The target is a YCII-related domain-containing protein from Bacillota: MKKFIVQLSNKQRELMTEALITGHVTYLKRLKREGVLSFCGPCVDGTAFMMIQAASLKEAKDYVENDPFSKVDYYIDRKIVEIEEANEENNFLMADVLNSLRQKSK

The starting design is a 90-residue minibinder: NAYEKLYGIMRDLDEEEKKQFVLYVLALILEEEDFKEFREKIEDVKNLEELIELVEDFIEEFEKDGGNSESVIRMMKSLLKILEEIEEEQ

This is the structural model for those sequences.
């Protein structure tokens, strides 16, 4: 499984309807149950962000393009990029400092 | 029937979840400055009655200002109506 960040921008807020938001929320719930969606949210600047898991970039694009928002171009610009997760297990916050300290204390 | 589906989604949420869902929908449809204003005000909301009052006040302010998108106001009014119907069922 690979991880992808999805950056959504250039929203067309005049397109919002009850049907669109209902379809979108229903779709997100399905992706969450299937283990595809890790988290998402609208950003304060009017963009939106998603973290999804997929076997390939093509599959990640298919997940994004099947969103009701994408079908009407609610966000016209949809950028998808594969990411390597930095976390506490791989010491992303302190990698260089920890390596330096380990070498010094040897 | 889209309204009924949205109502069903919101009815199943607890009060804090309803608050967050309204915040989410407004983040999708508001411009940055209007959203920041709403977000600041919603922090003090403690229950469904206060949420309804906030959304009502926000709609009223938007209608007075003019120049706002009809679809944005319509969506906020749909949220308000759903919240009011949920409150009536309590």
């Amino acid at each position: 499984m690979k991880k992808f960040i999805v950056q959504l921008s250039n929203k067309q807020r005049e397109l919002m309807t009850e049907a669109l938001i209902t379809g979108h929320v229903t779709y997100l719930k399905r992706l969450k149950r299937e283990g595809v969606l890790s988290f998402c949210g609208p950003c304060v600047d009017g963009t939106a962000f998603m973290m999804i898991q997929a076997a390939s970039l093509k599959e990640a694009k298919d997940y994004v393009e099947n969103d009701p928002f994408s079908k009407v171009d609610y966000y016209i610009d949809r950028k998808i990029v594969e990411i390597e997760e930095a976390n506490e297990e791989n010491n992303f916050l302190m990698a260089d400092v920890l390596n330096s300290l380990r070498q010094k204390s040897k | 029937n889209a309204y009924e589906k949205l109502y069903g989604i919101m009815r199943d949420l607890d009060e804090e979840e309803k608050k967050q869902f309204v915040l989410y929908v407004l983040a999708l449809i508001l411009e940055e400055e209007d959203f920041k204003e709403f977000r600041e005000k919603i922090e003090d909301v403690k229950n469904l009655e206060e949420l309804i009052e906030l959304v009502e006040d926000f709609i009223e302010e938007f209608e007075k200002d003019g120049g706002n998108s009809e679809s944005v106001i319509r969506m906020m009014k749909s949220l308000l109506k759903i919240l009011e119907e949920i409150e009536e069922e309590q």

The target site combines helical residues, including Arg13, Glu18, Ile21, His24 and Phe69, a strand carrying Pro42, and loops bearing Lys11, Met16, Val44, Tyr74 and Tyr75. All structures and binding effects here are model predictions, not experimental findings. Mutations are always in the binder, and each variant is made from and compared with the template, the best design so far.

What does p.Tyr24Phe/p.Val25Ile/p.Leu30Lys do? Tyr24 hydrogen-bonds to target His24 and packs against it and Pro42, Val25 touches Ile21, and the Leu30 backbone bonds to Lys11. The result is a predicted loss. Phe24 lies against target Ile21 and Pro42, Ile25 has no steady partner, and Lys30 keeps the backbone bond. Removing the tyrosine hydroxyl may matter, but no mutation is tested alone.

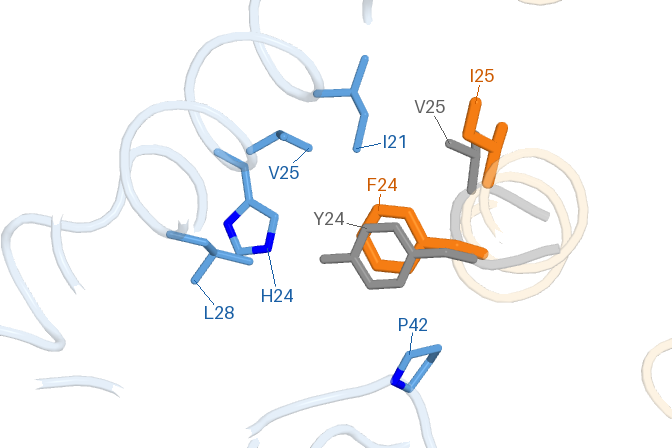
p.Tyr24Phe and p.Val25Ile near target Ile21, His24 and Pro42, with old side chains gray, new ones orange and target residues blue. Only one of the repeated predictions is pictured each time, with dashes for its possible hydrogen bonds; the text counts only contacts that most of the models share.

How does p.Tyr24Glu/p.Leu28Phe/p.Ser78Gln fare? Besides Tyr24, it replaces Leu28, which touches target Met16 and Phe69 and makes backbone bonds to Lys11 and Tyr74, and Ser78, which hydrogen-bonds to Glu18. Computed binding goes down sharply. The binder can no longer be placed reliably, and any of the three mutations could be responsible.

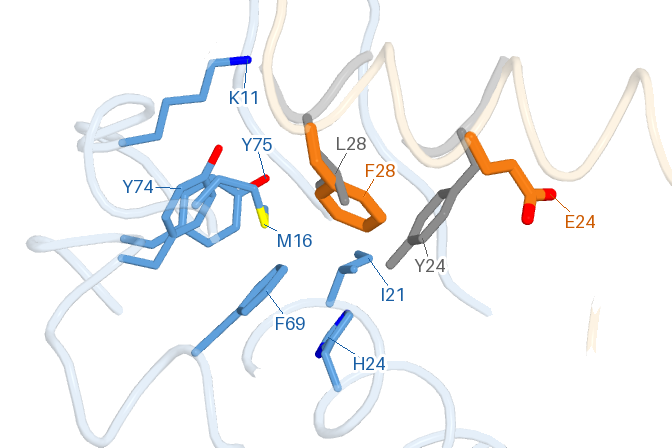
p.Leu28Phe and p.Tyr24Glu with target Met16, His24, Phe69 and Tyr74.

What follows from p.Met75Phe, in helix 5? Met75 rests against target Met16, Thr17 and Glu18. Computed binding goes up, and this variant becomes the template. Phe75 keeps those neighbors and also reaches Ile21, so the broad, rigid ring probably covers this partly hydrophobic patch better than flexible methionine.

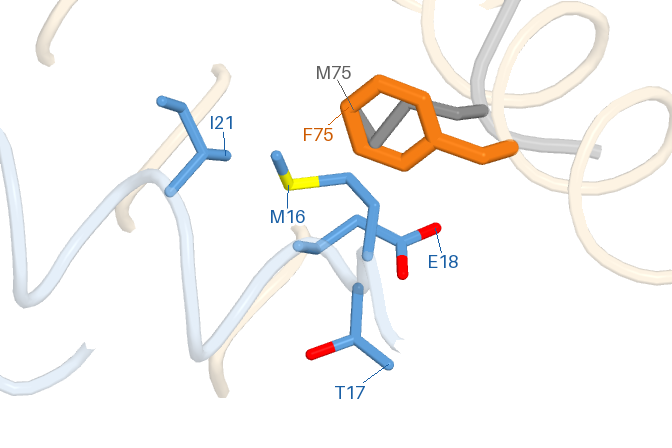
p.Met75Phe with target Met16, Thr17, Glu18 and Ile21.

What about p.Phe35Trp, in helix 3, where Phe35 leans on target Val44? It brings a predicted loss. Trp35 still touches just Val44, so the larger ring may add bulk without finding more surface to cover.

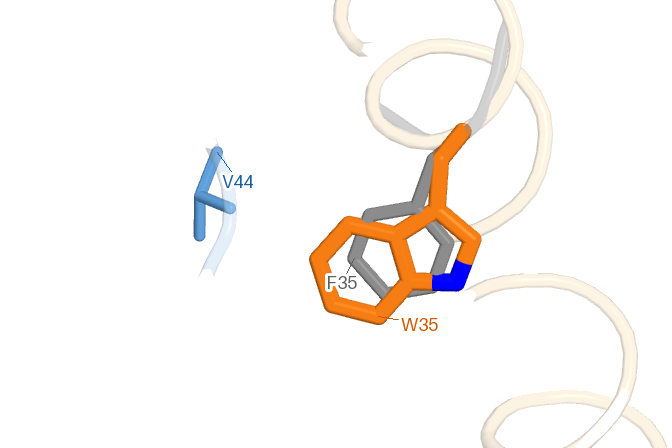
p.Phe35Trp beside target Val44.

How does p.Ala27Gly/p.Ile29Val/p.Glu31Arg compare, around the end of helix 2? Ala27 touches target Pro42 and Ile29 touches Met16, while their backbones bond to Lys11 and Arg13, respectively. Glu31 forms a salt bridge with Arg13. This is a predicted gain, and all three mutations enter the template.

Both backbone bonds survive, Gly27 leaves Pro42, and Arg31 lies against target Arg13 despite their like charges. Binder Phe35 now reaches Pro42 and Arg39 reaches Val44, while Leu28 loses Met16 and Phe75 loses Glu18. The binder may be seated differently, but this variant cannot apportion the credit.

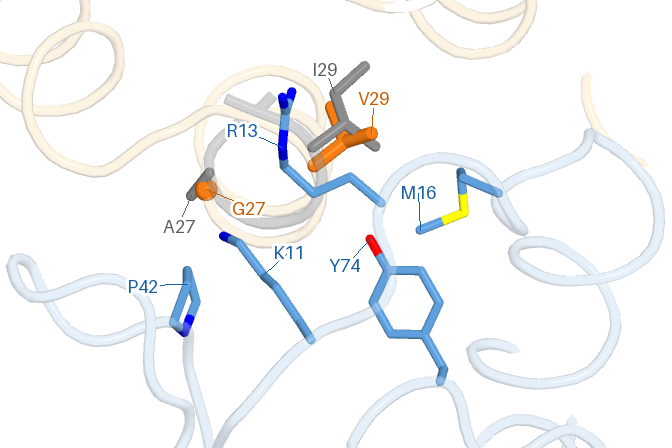
p.Ile29Val and p.Ala27Gly with target Lys11, Arg13, Met16 and Pro42.

What happens with p.Leu28Phe/p.Leu30Pro/p.Glu32Pro? Leu28 touches target Phe69 and makes backbone bonds to Lys11 and Tyr74, the Leu30 backbone bonds to Lys11, and Glu32 touches Asp45. The predicted loss is large, with no dependable bound arrangement. Proline could distort this stretch of backbone. Phe28 is also suspect, having appeared in the earlier variant that could not be placed, but neither cause is isolated.

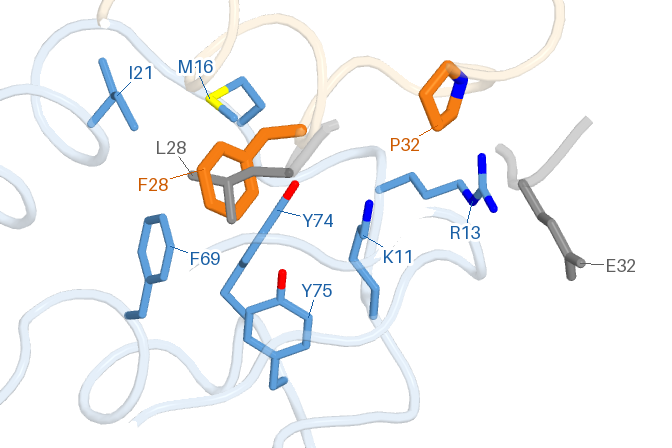
p.Leu28Phe and p.Glu32Pro with target Lys11, Arg13, Phe69 and Tyr74.

What is the effect of p.Asn68Glu, at a loop residue that hydrogen-bonds to target Arg13? Computed binding holds steady, and the template keeps Asn68. Glu68 makes a salt bridge instead, perhaps an even trade once the cost of stripping water from the charges is paid.

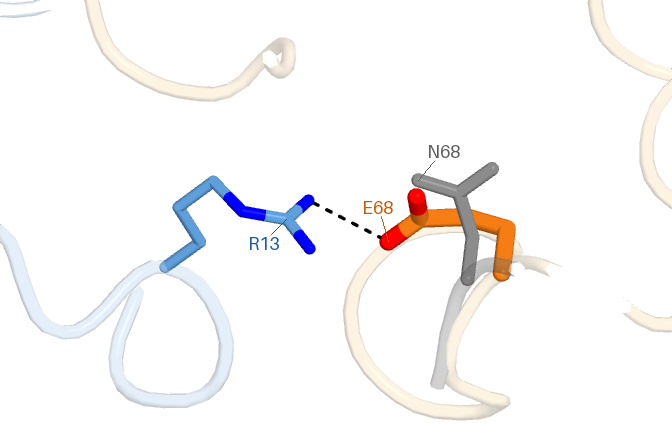
p.Asn68Glu beside target Arg13.

Where does the reversion p.Arg31Glu lead, given that Arg31 lies against target Arg13? Computed binding goes down. Glu31 restores the salt bridge, and binder Leu28 regains target Met16, so the contacts do not explain the result. Arginines can stack despite their charge, which is one possibility. Whatever the cause, the predictions prefer Arg31 in this template.

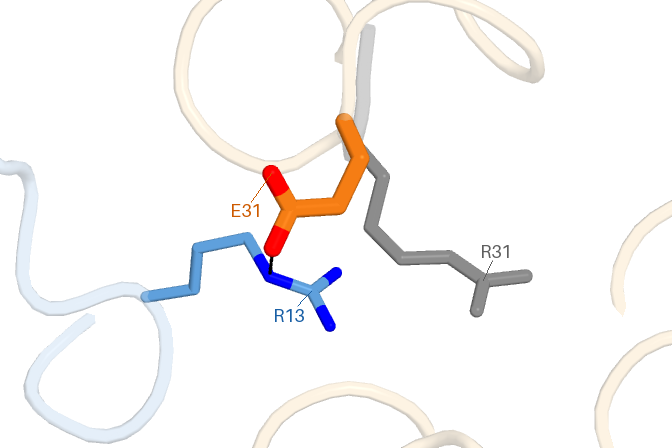
p.Arg31Glu beside target Arg13.

What does p.Ile9Asn do in helix 1, where Ile9 only grazes target Thr22, Val25 and Lys29? A predicted loss follows, although Asn9 hydrogen-bonds to Lys29. Asparagine is less hydrophobic and less suited to a helix, which may outweigh the new bond.

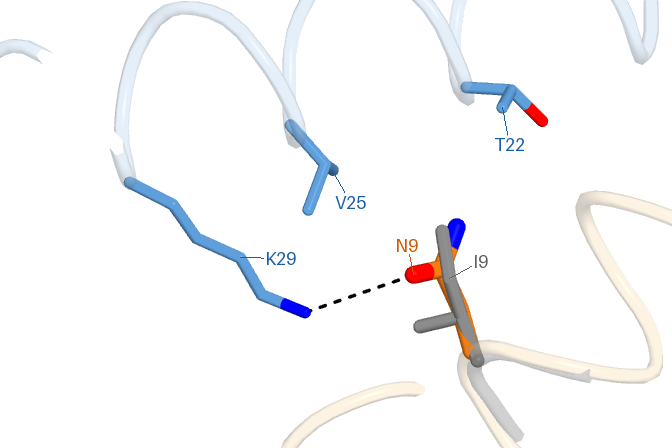
p.Ile9Asn with target Thr22, Val25 and Lys29.

How does p.Leu28His fare? Leu28 sits against target Phe69, its backbone bonded to Lys11 and Tyr74. The outcome is a predicted gain, and His28 joins the template. It gives up the Lys11 bond but keeps the Tyr74 bond, nestles among target Pro42, Phe69 and Tyr75, and hydrogen-bonds to Tyr75. Binder Lys5, Phe35 and Lys36 each shed a contact. A compact polar ring seems to suit this spot, offering a hydrogen bond that neither leucine nor phenylalanine side chains can make.

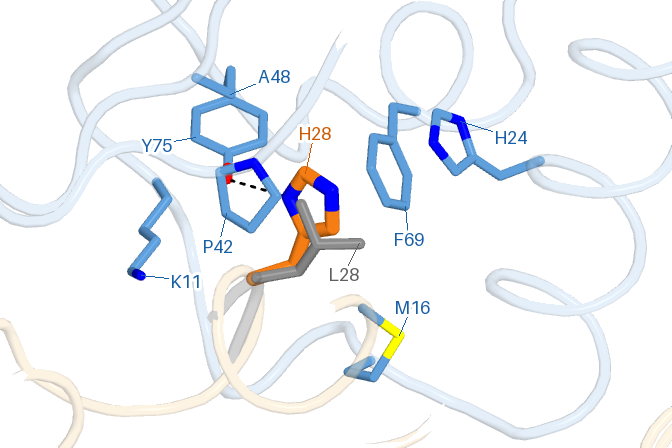
p.Leu28His with target Pro42, Phe69 and Tyr75.

What comes of p.Phe75Pro, where Phe75 covers target Met16, Thr17 and Ile21? Computed binding goes down. Pro75 reaches only Met16, and binder Ser71 loses its bond to the target Glu14 backbone, although helix 1 picks up contacts. Proline probably covers too little of the patch and disturbs helix 5.

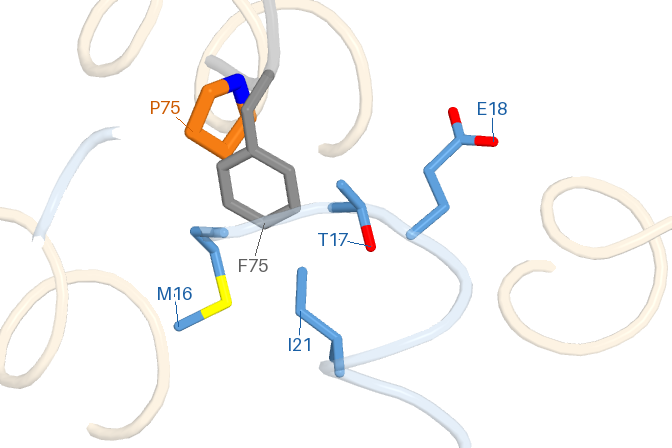
p.Phe75Pro with target Met16, Thr17, Glu18 and Ile21.

What about p.Glu84Gln, at a helix 5 position with no steady target partner? Computed binding is essentially unchanged, and the template stands. Gln84 has no partner either, so the charge here probably matters little.

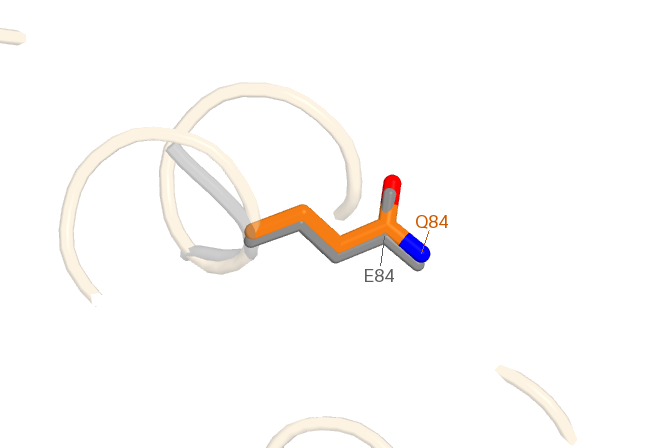
p.Glu84Gln, with no target residue close enough to draw.

What does p.Glu32Pro do alone, where Glu32 touches target Asp45? The prediction stays level, and the mutation is not kept. Pro32 still touches Asp45 and sits at the start of helix 3, where proline is often tolerated. This points toward Phe28 or Pro30 as the trouble in the earlier triple variant, though the template has since changed.

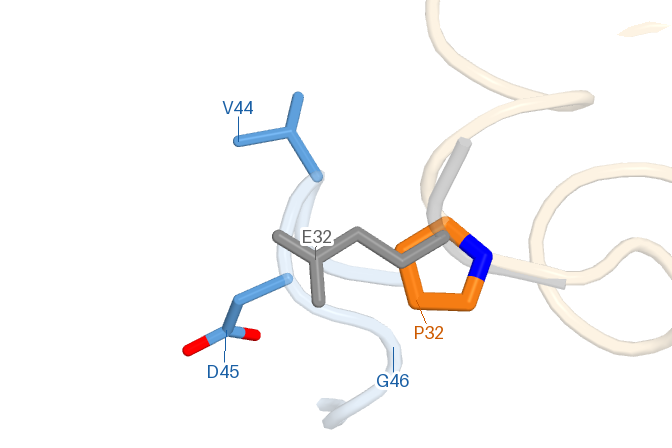
p.Glu32Pro with target Val44, Asp45 and Gly46.

How does p.Leu30Phe compare, at the loop residue whose backbone bonds to target Lys11? It gives a large predicted loss. That bond persists, but binder Val29 trades its backbone bond to target Arg13 for simple contact, and Arg31 leaves Arg13. A new backbone bond from binder Glu32 to target Val44 does not compensate. The ring likely shifts the loop out of its fit around Arg13.

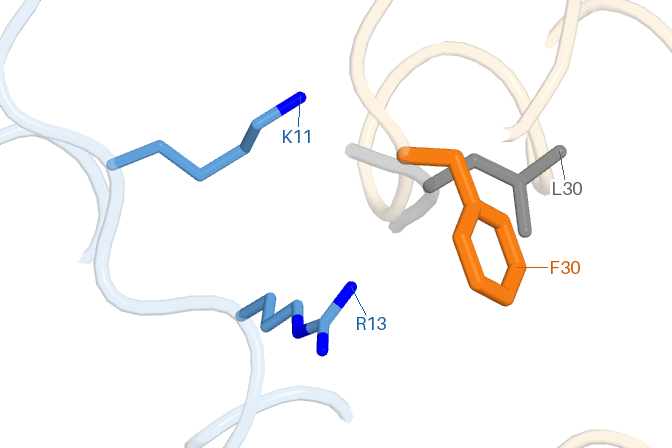
p.Leu30Phe with target Lys11 and Arg13.

What follows from p.Tyr7Lys in helix 1, where Tyr7 has no lasting contact with the target? There is no appreciable predicted change, so Tyr7 stays. Lys7 also makes no steady contact, which probably explains the indifference.

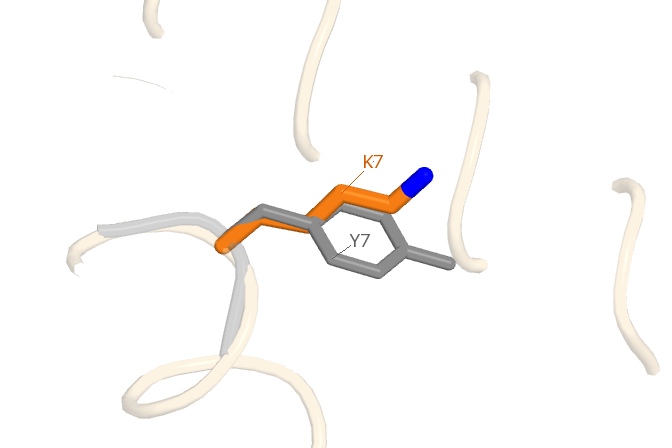
p.Tyr7Lys, with no target residue close enough to draw.

What happens with p.Lys36Gln in helix 3, where Lys36 just brushes target Val44? Computed binding is about the same, and the template is retained. Gln36 brushes Val44 too, and binder Phe35 regains target Pro42. The position appears peripheral.

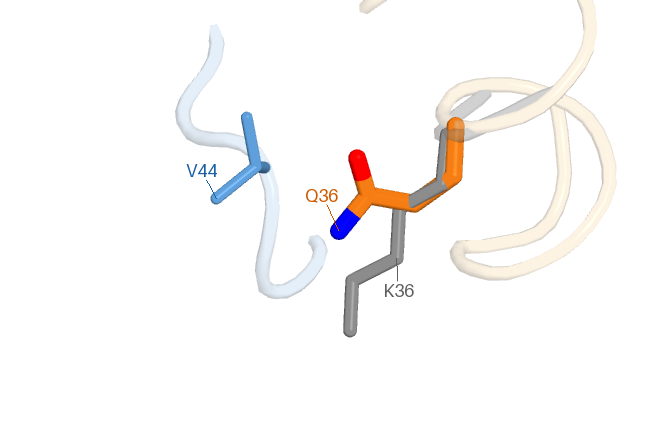
p.Lys36Gln beside target Val44.

The best design overall carries p.Ala27Gly/p.Leu28His/p.Ile29Val/p.Glu31Arg/p.Met75Phe, with a confidently modelled interface and a large predicted gain over the start: NAYEKLYGIMRDLDEEEKKQFVLYVLGHVLREEDFKEFREKIEDVKNLEELIELVEDFIEEFEKDGGNSESVIRFMKSLLKILEEIEEEQ

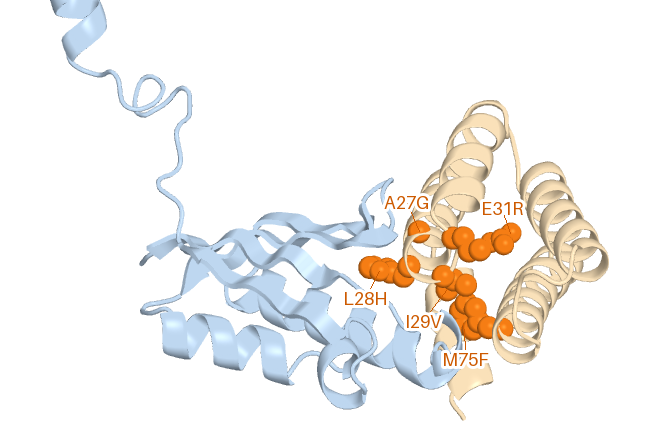
The final complex, with the target pale blue, the binder pale orange and side chains that differ from the start as orange spheres.

Against this target, the predictions favor phenylalanine at binder position 75, covering target Met16, Thr17 and Ile21, and a polar histidine ring at 28, meeting Pro42, Phe69 and Tyr75. Binder residues 27 to 30 anchor the interface through backbone bonds to target Lys11, Arg13 and Tyr74. Here the favored arrangement has small Gly27 and Val29, tested only as part of a group, with leucine at 30 and arginine rather than glutamate at 31.

The predictions also favor retaining binder Ile9 and Phe35. Tyr24 and Ser78 supply hydrogen bonds to target His24 and Glu18, though neither is tested alone. Binder positions 7, 32, 36, 68 and 84 tolerate the substitutions tried. The changes to avoid are phenylalanine at 30, tryptophan at 35, proline at 75, asparagine at 9 and, less certainly, phenylalanine at 28. An added salt bridge or hydrogen bond does not by itself ensure a predicted gain.